# Reshaping a nanobody's interface with FliT

The target is the flagellar protein FliT from Dechloromonas, or possibly one domain of it: MQTDSVLSEIDHLTLKMRDLARSEDWDALTLLENARRTLLVKIDAKAVRAPNNQALVQKIVSNNETIMHLAQNRKEDIGLLLGAFGGPNTEN

The starting binder is a 119-residue nanobody: QVKLEESGGGLVQAGRSLRLSCAASEHSFSRYVLGWFRQAPGKERESVAVILGSIDTPSYADSVKGRFTISRDNAKKTLYLQMNSLKPEDTAVYYCAALPLRPGPSTSWGQGTQVTVSS

This is the structural model for those sequences.
């Protein structure tokens, strides 16, 4: 597992979360958000701001915005906060 | 689909402990997100504890932190929930869940096990 970056794992979880939101599987979405949160505490701001990570960071942020839109009536219950990814697109 | 079977529920007095088990048909949990959910009468199902199988890192609902511990035994293909200092509010049907990280498959759920905590 240490051969994969934490950002790459967050991206993989976020993609699956998007698919779950599209299928309205809210329990599974909650399961993955809680798992993703354990990885988010491992990410520091240096990694998020690194130039060679910007495409991946934007992909994660964009997919999270899609999830938040799809889960509009449930987002406070589920969370969907990207905290350390701070920027204009993560201000919910 | 992984098959899941919960056990270990029952009637217990407040302040006591129970350990729930969830036996799985797969050889390894390392590529799964694993968790316990519960559903109390008249309430929506809620997440209780989650463990990300790839790094074995747990997360807990606030209402159970410090009292409940999720763990797994890959050799026995079993997920556990150790529930200490039980309260009547913990009364619910407890479900185990497993979600493969690979694209496509949906969450597998157990049938549930009843936990009843009497005051």
């Amino acid at each position: 597992m240490q051969t994969d970056s934490v950002l790459s794992e967050i991206d993989h979880l976020t993609l699956k979360m998007r698919d779950l939101a599209r299928s309205e599987d809210w329990d599974a979405l909650t399961l993955l958000e809680n798992a993703r949160r354990t990885l988010l505490v491992k990410i520091d701001a240096k990694a998020v701001r690194a130039p060679n990570n910007q495409a991946l960071v934007q992909k994660i942020v964009s997919n999270n915005e899609t999830i938040m839109h799809l889960a509009q009536n449930r987002k406070e219950d589920i969370g969907l906060l990207l905290g350390a990814f701070g920027g204009p697109n993560t201000e919910n | 689909q992984v098959k899941l079977e919960e056990s270990g529920g029952g009637l217990v007095q407040a302040g006591r402990s129970l350990r729930l088990s969830c036996a799985a048909s797969e050889h390894s949990f390392s590529r799964y997100v694993l968790g316990w959910f519960r559903q109390a009468p008249g309430k929506e199902r809620e997440s209780v504890a989650v463990i990300l199988g790839s790094i074995d890192t747990p997360s807990y609902a606030d209402s159970v932190k410090g009292r409940f511990t999720i763990s797994r035994d890959n050799a026995k293909k079993t997920l556990y929930l150790q529930m200490n200092s039980l309260k009547p509010e913990d009364t619910a049907v407890y479900y185990c869940a497993a979600l493969p990280l690979r694209p496509g498959p949906s969450t597998s759920w157990g049938q549930g096990t009843q936990v009843t905590v009497s005051s």

Numbering runs sequentially along each chain and follows no antibody scheme. Every structure and outcome here is a prediction, with no experimental affinity data behind it.

The site is mostly helical. The nanobody's framework meets FliT's Asp27, Leu31 and Asn34, with binder Arg45 forming a salt bridge to the aspartate. CDR1 rests on the target's Leu31, Leu32 and Ala35, CDR2 reaches its Thr38 and Leu39, and CDR3 lies against its Leu13 and Lys16. Each trial mutates the incumbent, the best design so far, and is compared with it.

## The binding loops and FliT's Lys16

Trial 1 combines I55Y in CDR2 with P100D and P105V in CDR3, and predicted affinity is higher. Ile55 touches FliT's Met1 and Leu39, whereas the broader tyrosine ring spans Val6, Glu9 and Leu39. Positions 100 and 105 keep their backbone hydrogen bonds to the target's Lys16. The ring's extra coverage may help, but the three mutations cannot be separated. All are carried forward.

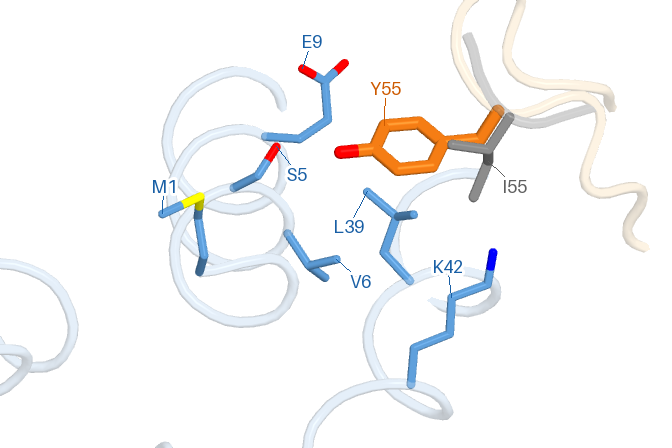
I55Y near FliT's Val6, Glu9 and Leu39, with the old side chain gray, the new one orange and target residues blue. Throughout, dashed lines are the polar contacts of just the one model drawn; only those that persist from model to model count as bonds in the text.

Trial 2 pairs G35R in CDR1 with R102T in CDR3. Predicted affinity is far lower, and no reliable complex emerges. Gly35 only grazes FliT's Leu31, while Arg102 bonds to its Lys16 through the backbone. A long, charged side chain may not fit in the glycine's place, though R102T could also contribute.

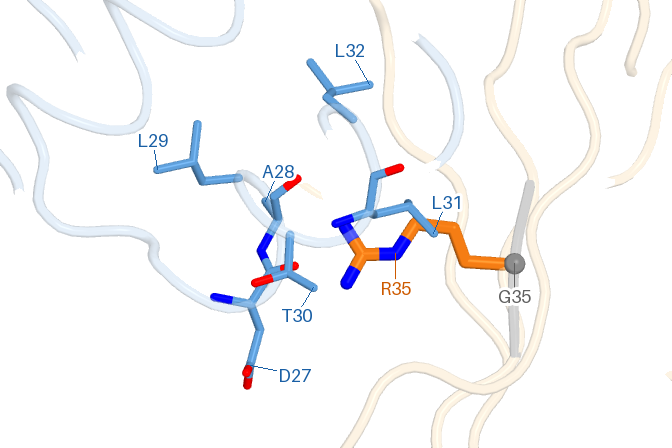
G35R, superimposed on the earlier pose, near FliT's Asp27, Leu31 and Leu32.

With P103G in trial 3, predicted affinity is essentially unchanged. The proline barely reaches FliT's Asp19. The more flexible glycine gains a backbone hydrogen bond to Lys16, as does binder Leu101, but Asp100 loses its own. The loop seems merely to redistribute its bonds, and the incumbent stays.

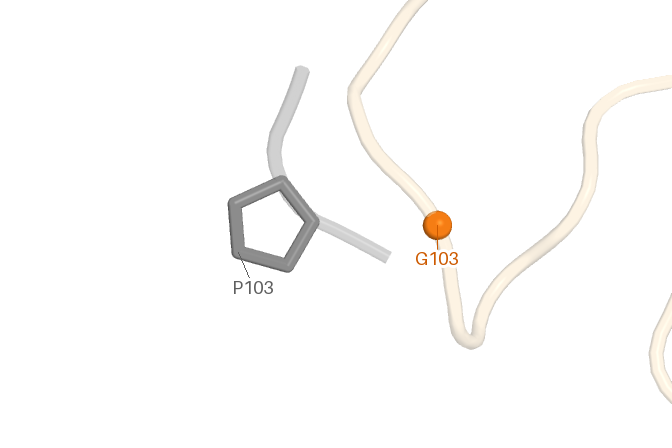
P103G, with the old binder superimposed on the new pose.

Trial 4 makes Y55R, T57S and V105P, and the variant is predicted to bind about as tightly as the incumbent. Arg55 gains a salt bridge to FliT's Glu9 but gives up Val6 and approaches the like-charged Lys42. Ser57 trades packing on the target's Thr38 for a hydrogen bond to Lys42. Binder Ser106 bonds to the target's Lys16 as position 105 lets go. Gains and losses may cancel, and nothing is kept.

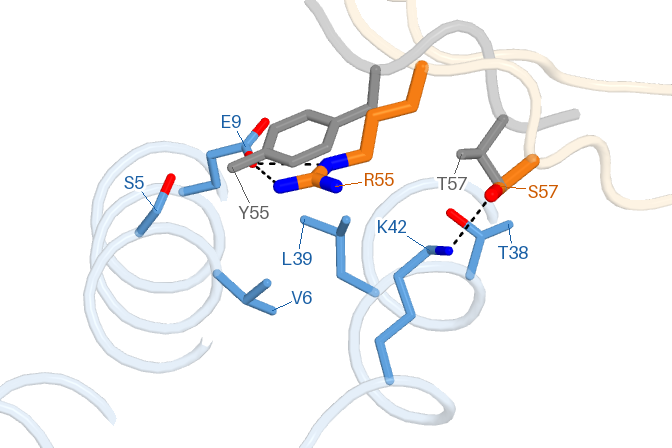
Y55R and T57S near FliT's Glu9, Thr38, Leu39 and Lys42.

The modelled interface deteriorates with L34I and R102E in trial 5. Binder position 34 skims FliT's Leu31 either way. Glu102 forms a salt bridge with the target's Lys16 and a hydrogen bond with His12, yet binder Leu99 and Asp100 lose their hold on Lys16. An attractive charge pair does not guarantee a net gain.

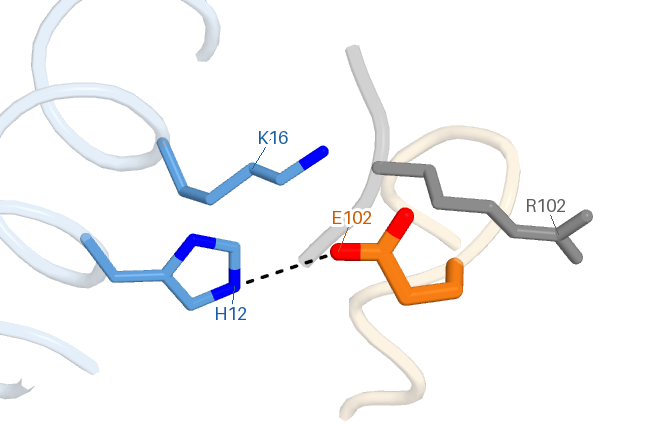
R102E beside FliT's His12 and Lys16.

## CDR3 position 99 and FliT's Leu32

Trial 6 tries L34I with L99W, and the variant is predicted to bind far more weakly. No trustworthy pose is found. Leu99 nestles among FliT's Lys16, Ala28 and Leu32, where tryptophan is probably too bulky. L34I still allowed a pose in trial 5, making tryptophan the likelier cause.

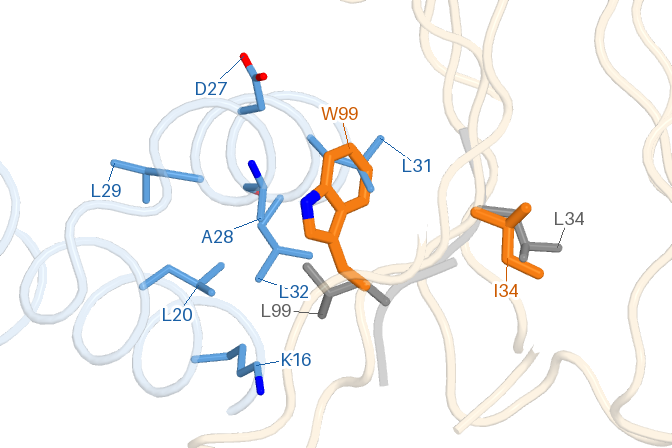
L99W and L34I, superimposed on the earlier pose, near FliT's Lys16, Ala28, Leu31 and Leu32.

For Y55G with L99R in trial 7, predicted affinity falls steeply, again without a dependable pose. Glycine removes the ring that covers FliT's Val6, Glu9 and Leu39. Arginine brings length and positive charge to a largely nonpolar spot beside the target's Lys16. Either could be damaging.

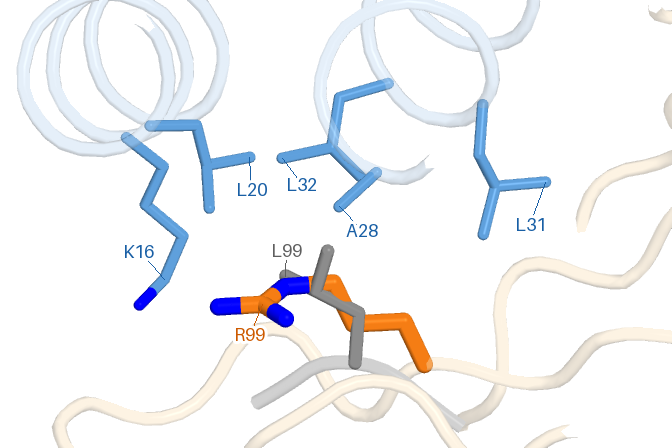
L99R near FliT's Lys16, Leu20, Ala28 and Leu32.

## CDR2 and the middle of CDR3

Trial 8 introduces S54Y and G104K, and predicted affinity is lower. Ser54 hardly touches FliT's Glu9, while the tyrosine both packs against it and hydrogen-bonds to it. Lys104 finds no lasting partner where glycine brushed the target's Lys16, and the backbone bonds to that lysine shift. Disturbing CDR3 may outweigh the new CDR2 contact.

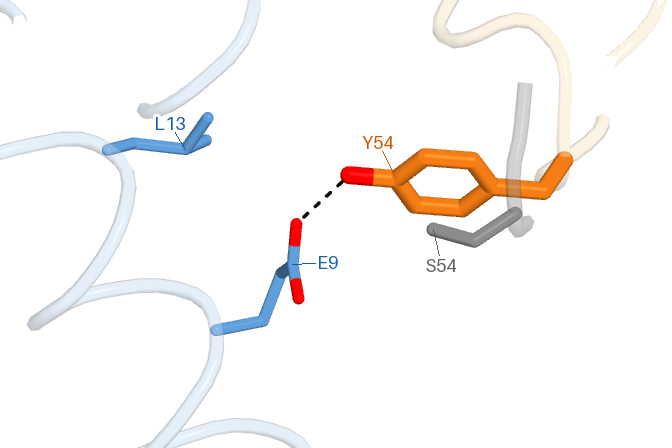
S54Y beside FliT's Glu9 and Leu13.

T57Y and G104Y, in trial 9, make the modelled interface deteriorate severely, leaving no credible pose. One ring replaces a small threonine lying against FliT's Thr38, and the other replaces the CDR3 glycine. Crowding or loop strain is plausible, but the two effects are not separable.

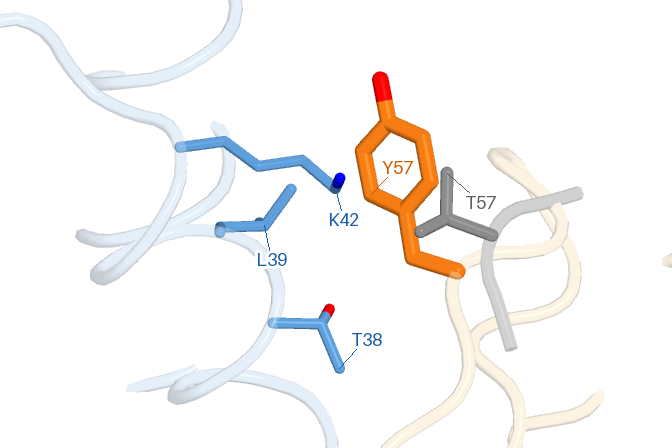
T57Y near FliT's Thr38, Leu39 and Lys42.

Trial 10 changes only V50I, and predicted affinity is much lower. Val50 packs against FliT's Leu31, Asn34 and Ala35. Isoleucine loses Asn34, and binder Leu99 slips off the target's Ala28. One extra carbon may upset a snug fit, although these modest changes hardly explain so large a drop.

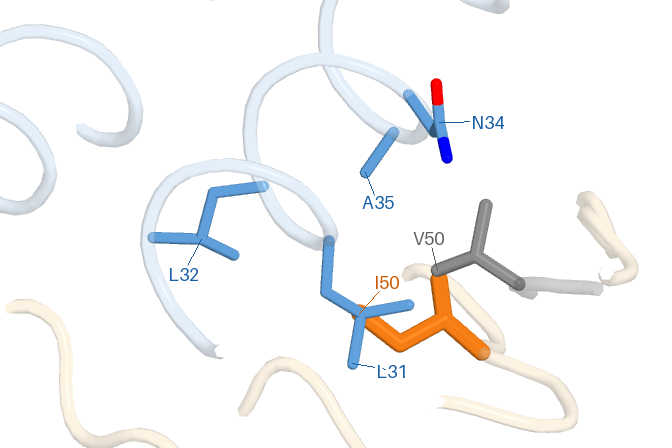
V50I against FliT's Leu31, Asn34 and Ala35.

The trial 11 variant, L101A with R102Y, is predicted to bind more weakly. Leu101 covers FliT's His12, Leu13, Lys16 and Leu32, whereas alanine only brushes His12 and Lys16. Tyr102 loses the backbone bond to that lysine and gains no stable contact. Both losses could matter.

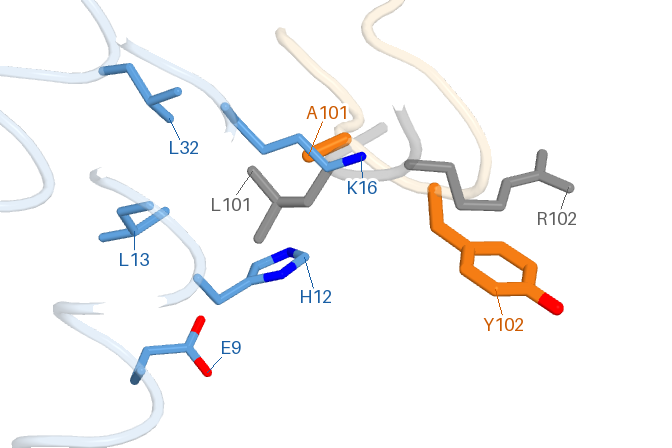
L101A and R102Y near FliT's His12, Leu13, Lys16 and Leu32.

S59R in trial 12 leaves predicted affinity about level. Serine scarcely reaches FliT's Asn34 and Thr38. Arginine packs against both and against the target's Arg37, whose positive charge may offset the added contact. It is not adopted.

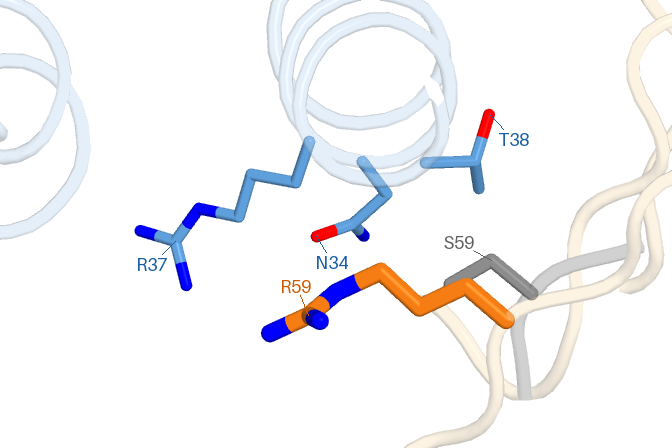
S59R beside FliT's Asn34, Arg37 and Thr38.

Trial 13 tests L101T, and the modelled interface holds steady. Threonine gives up leucine's broad packing but keeps contact with FliT's His12 and hydrogen-bonds to it. That bond may compensate, so a large hydrophobic side chain seems optional here. The incumbent retains Leu101.

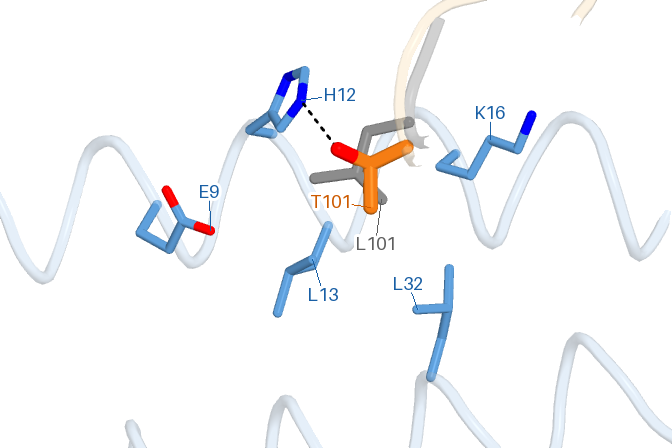
L101T near FliT's His12, Leu13 and Lys16.

With G104P alone in trial 14, predicted affinity is far lower and the pose becomes uncertain. Gly104 makes only glancing contact with FliT's Lys16, so its value probably lies in backbone freedom, which proline sharply restricts. This fits the losses in trials 8 and 9, which also replace the glycine.

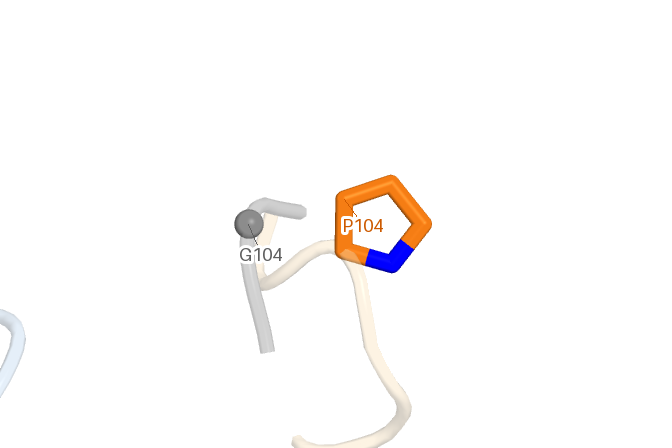
G104P, with the variant superimposed on the earlier pose.

Trial 15 combines T57S with P58T, and the variant is predicted to bind more tightly. Ser57 hydrogen-bonds to FliT's Thr38, where threonine simply packed. Position 58 remains at the fringe of the same target residue. Removing proline may let the serine settle, but neither mutation is tested alone. Both join the incumbent.

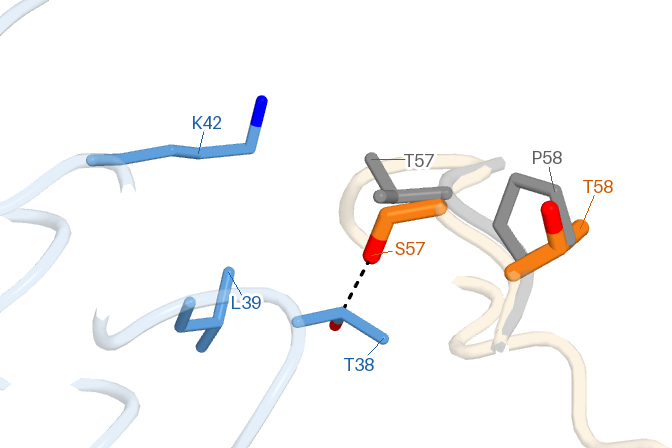
T57S and P58T near FliT's Thr38, Leu39 and Lys42.

## CDR1 and the two ends of CDR3

V33W, L34F and Y55F together lower predicted affinity drastically in trial 16, and no convincing pose remains. Val33 sits against FliT's Leu31 and Leu32, where tryptophan may be too large. Phe34 adds bulk at a position with little target contact. Phe55 lacks the hydroxyl of Tyr55, which in this incumbent hydrogen-bonds to the backbone of the target's Ser5. Any of the three could contribute.

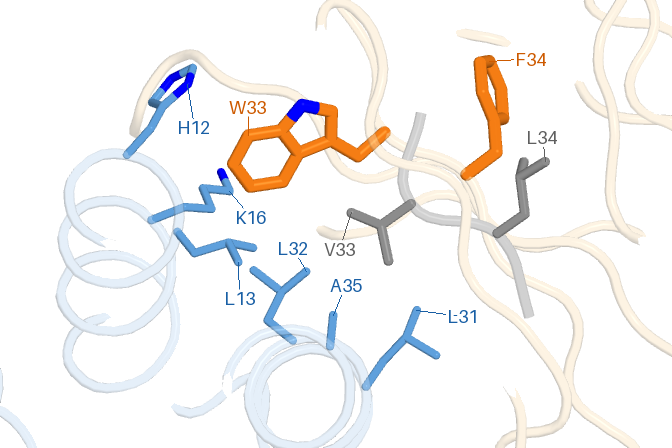
V33W and L34F near FliT's Leu31, Leu32 and Ala35.

Trial 17 makes the single mutation L99V, and predicted affinity is much higher. Valine keeps leucine's contacts with FliT's Lys16, Ala28 and Leu32, while binder Thr107 gains a hydrogen bond to the target's Asp25. Binder Ser47 loses its bond to FliT's Asn34, and Leu101 leaves the target's Leu32. The shorter side chain may let CDR3 seat better, consistent with the losses in variants carrying tryptophan or arginine here. This becomes the incumbent.

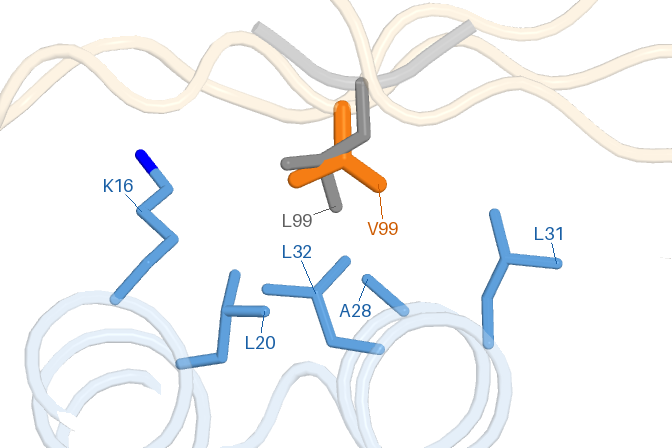
L99V among FliT's Lys16, Ala28 and Leu32.

In trial 18, G104P and T107S cause the modelled interface to deteriorate. Ser107 keeps the hydrogen bond to FliT's Asp25 but, lacking threonine's methyl group, no longer packs on Ala28. Pro104 makes no stable contact, and binder Asp100 and Arg102 lose their backbone bonds to the target's Lys16, though Leu101 gains one. Trial 14 makes proline the main suspect.

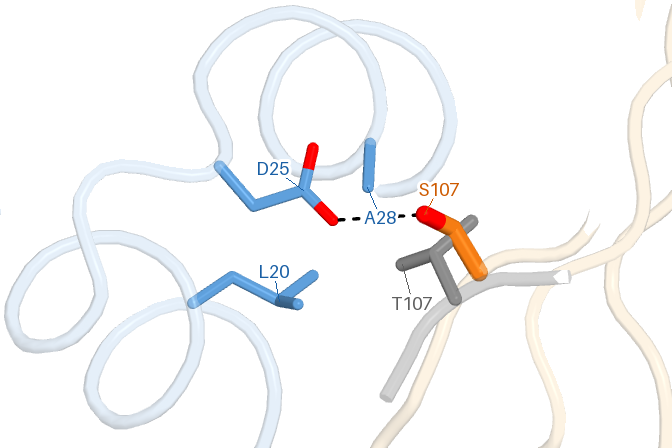
T107S near FliT's Leu20, Asp25 and Ala28.

Trial 19 brings S28N, L34M and P103G, and the variant is predicted to bind more weakly. Binder position 28 stays clear of the target, and position 34 still just grazes FliT's Leu31. Backbone bonds to the target's Lys16 move from binder positions 102 and 105 to 103 and 104. P103G alone was neutral in an earlier incumbent, so the cause is unclear.

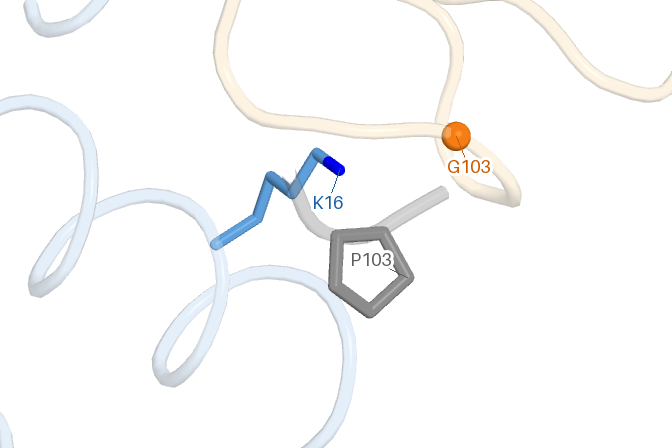
P103G beside FliT's Lys16, with the old binder superimposed on the new pose.

## The whole interface

The best design comes from trial 17, carries I55Y, T57S, P58T, L99V, P100D and P105V, and is predicted to bind far more tightly than the start: QVKLEESGGGLVQAGRSLRLSCAASEHSFSRYVLGWFRQAPGKERESVAVILGSYDSTSYADSVKGRFTISRDNAKKTLYLQMNSLKPEDTAVYYCAAVDLRPGVSTSWGQGTQVTVSS

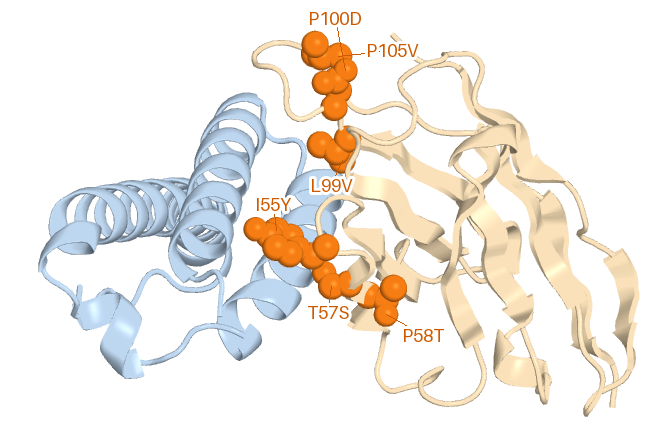
The final complex, with FliT pale blue, the nanobody pale orange and the side chains that differ from the start as orange spheres.

The predictions favor compact hydrophobic side chains against FliT's Ala28, Leu31, Leu32 and Ala35, supplied by binder valines 33, 50 and 99. At 99, valine does much better than leucine, and at 50 even isoleucine is costly. Framework Phe37, Arg45 and Trp109, never varied, meet the target's Asp27.

FliT's Lys16 is held by backbone hydrogen bonds from binder positions 100, 102 and 105, in a loop that does best with glycine at 104. Position 101 accepts leucine or threonine beside the target's His12. Around this core, the favored design lays Tyr55 across FliT's Val6, Glu9 and Leu39, and uses small hydroxyl-bearing residues, Ser54, Ser57 and Thr107, to bond to the target's Glu9, Thr38 and Asp25 respectively.

The models argue against extra bulk in the hydrophobic core and against replacing Gly104, and they show no net gain from arginines placed near FliT's Arg37 or Lys42. They favor a close fit that preserves the surrounding contacts over simply adding new ones.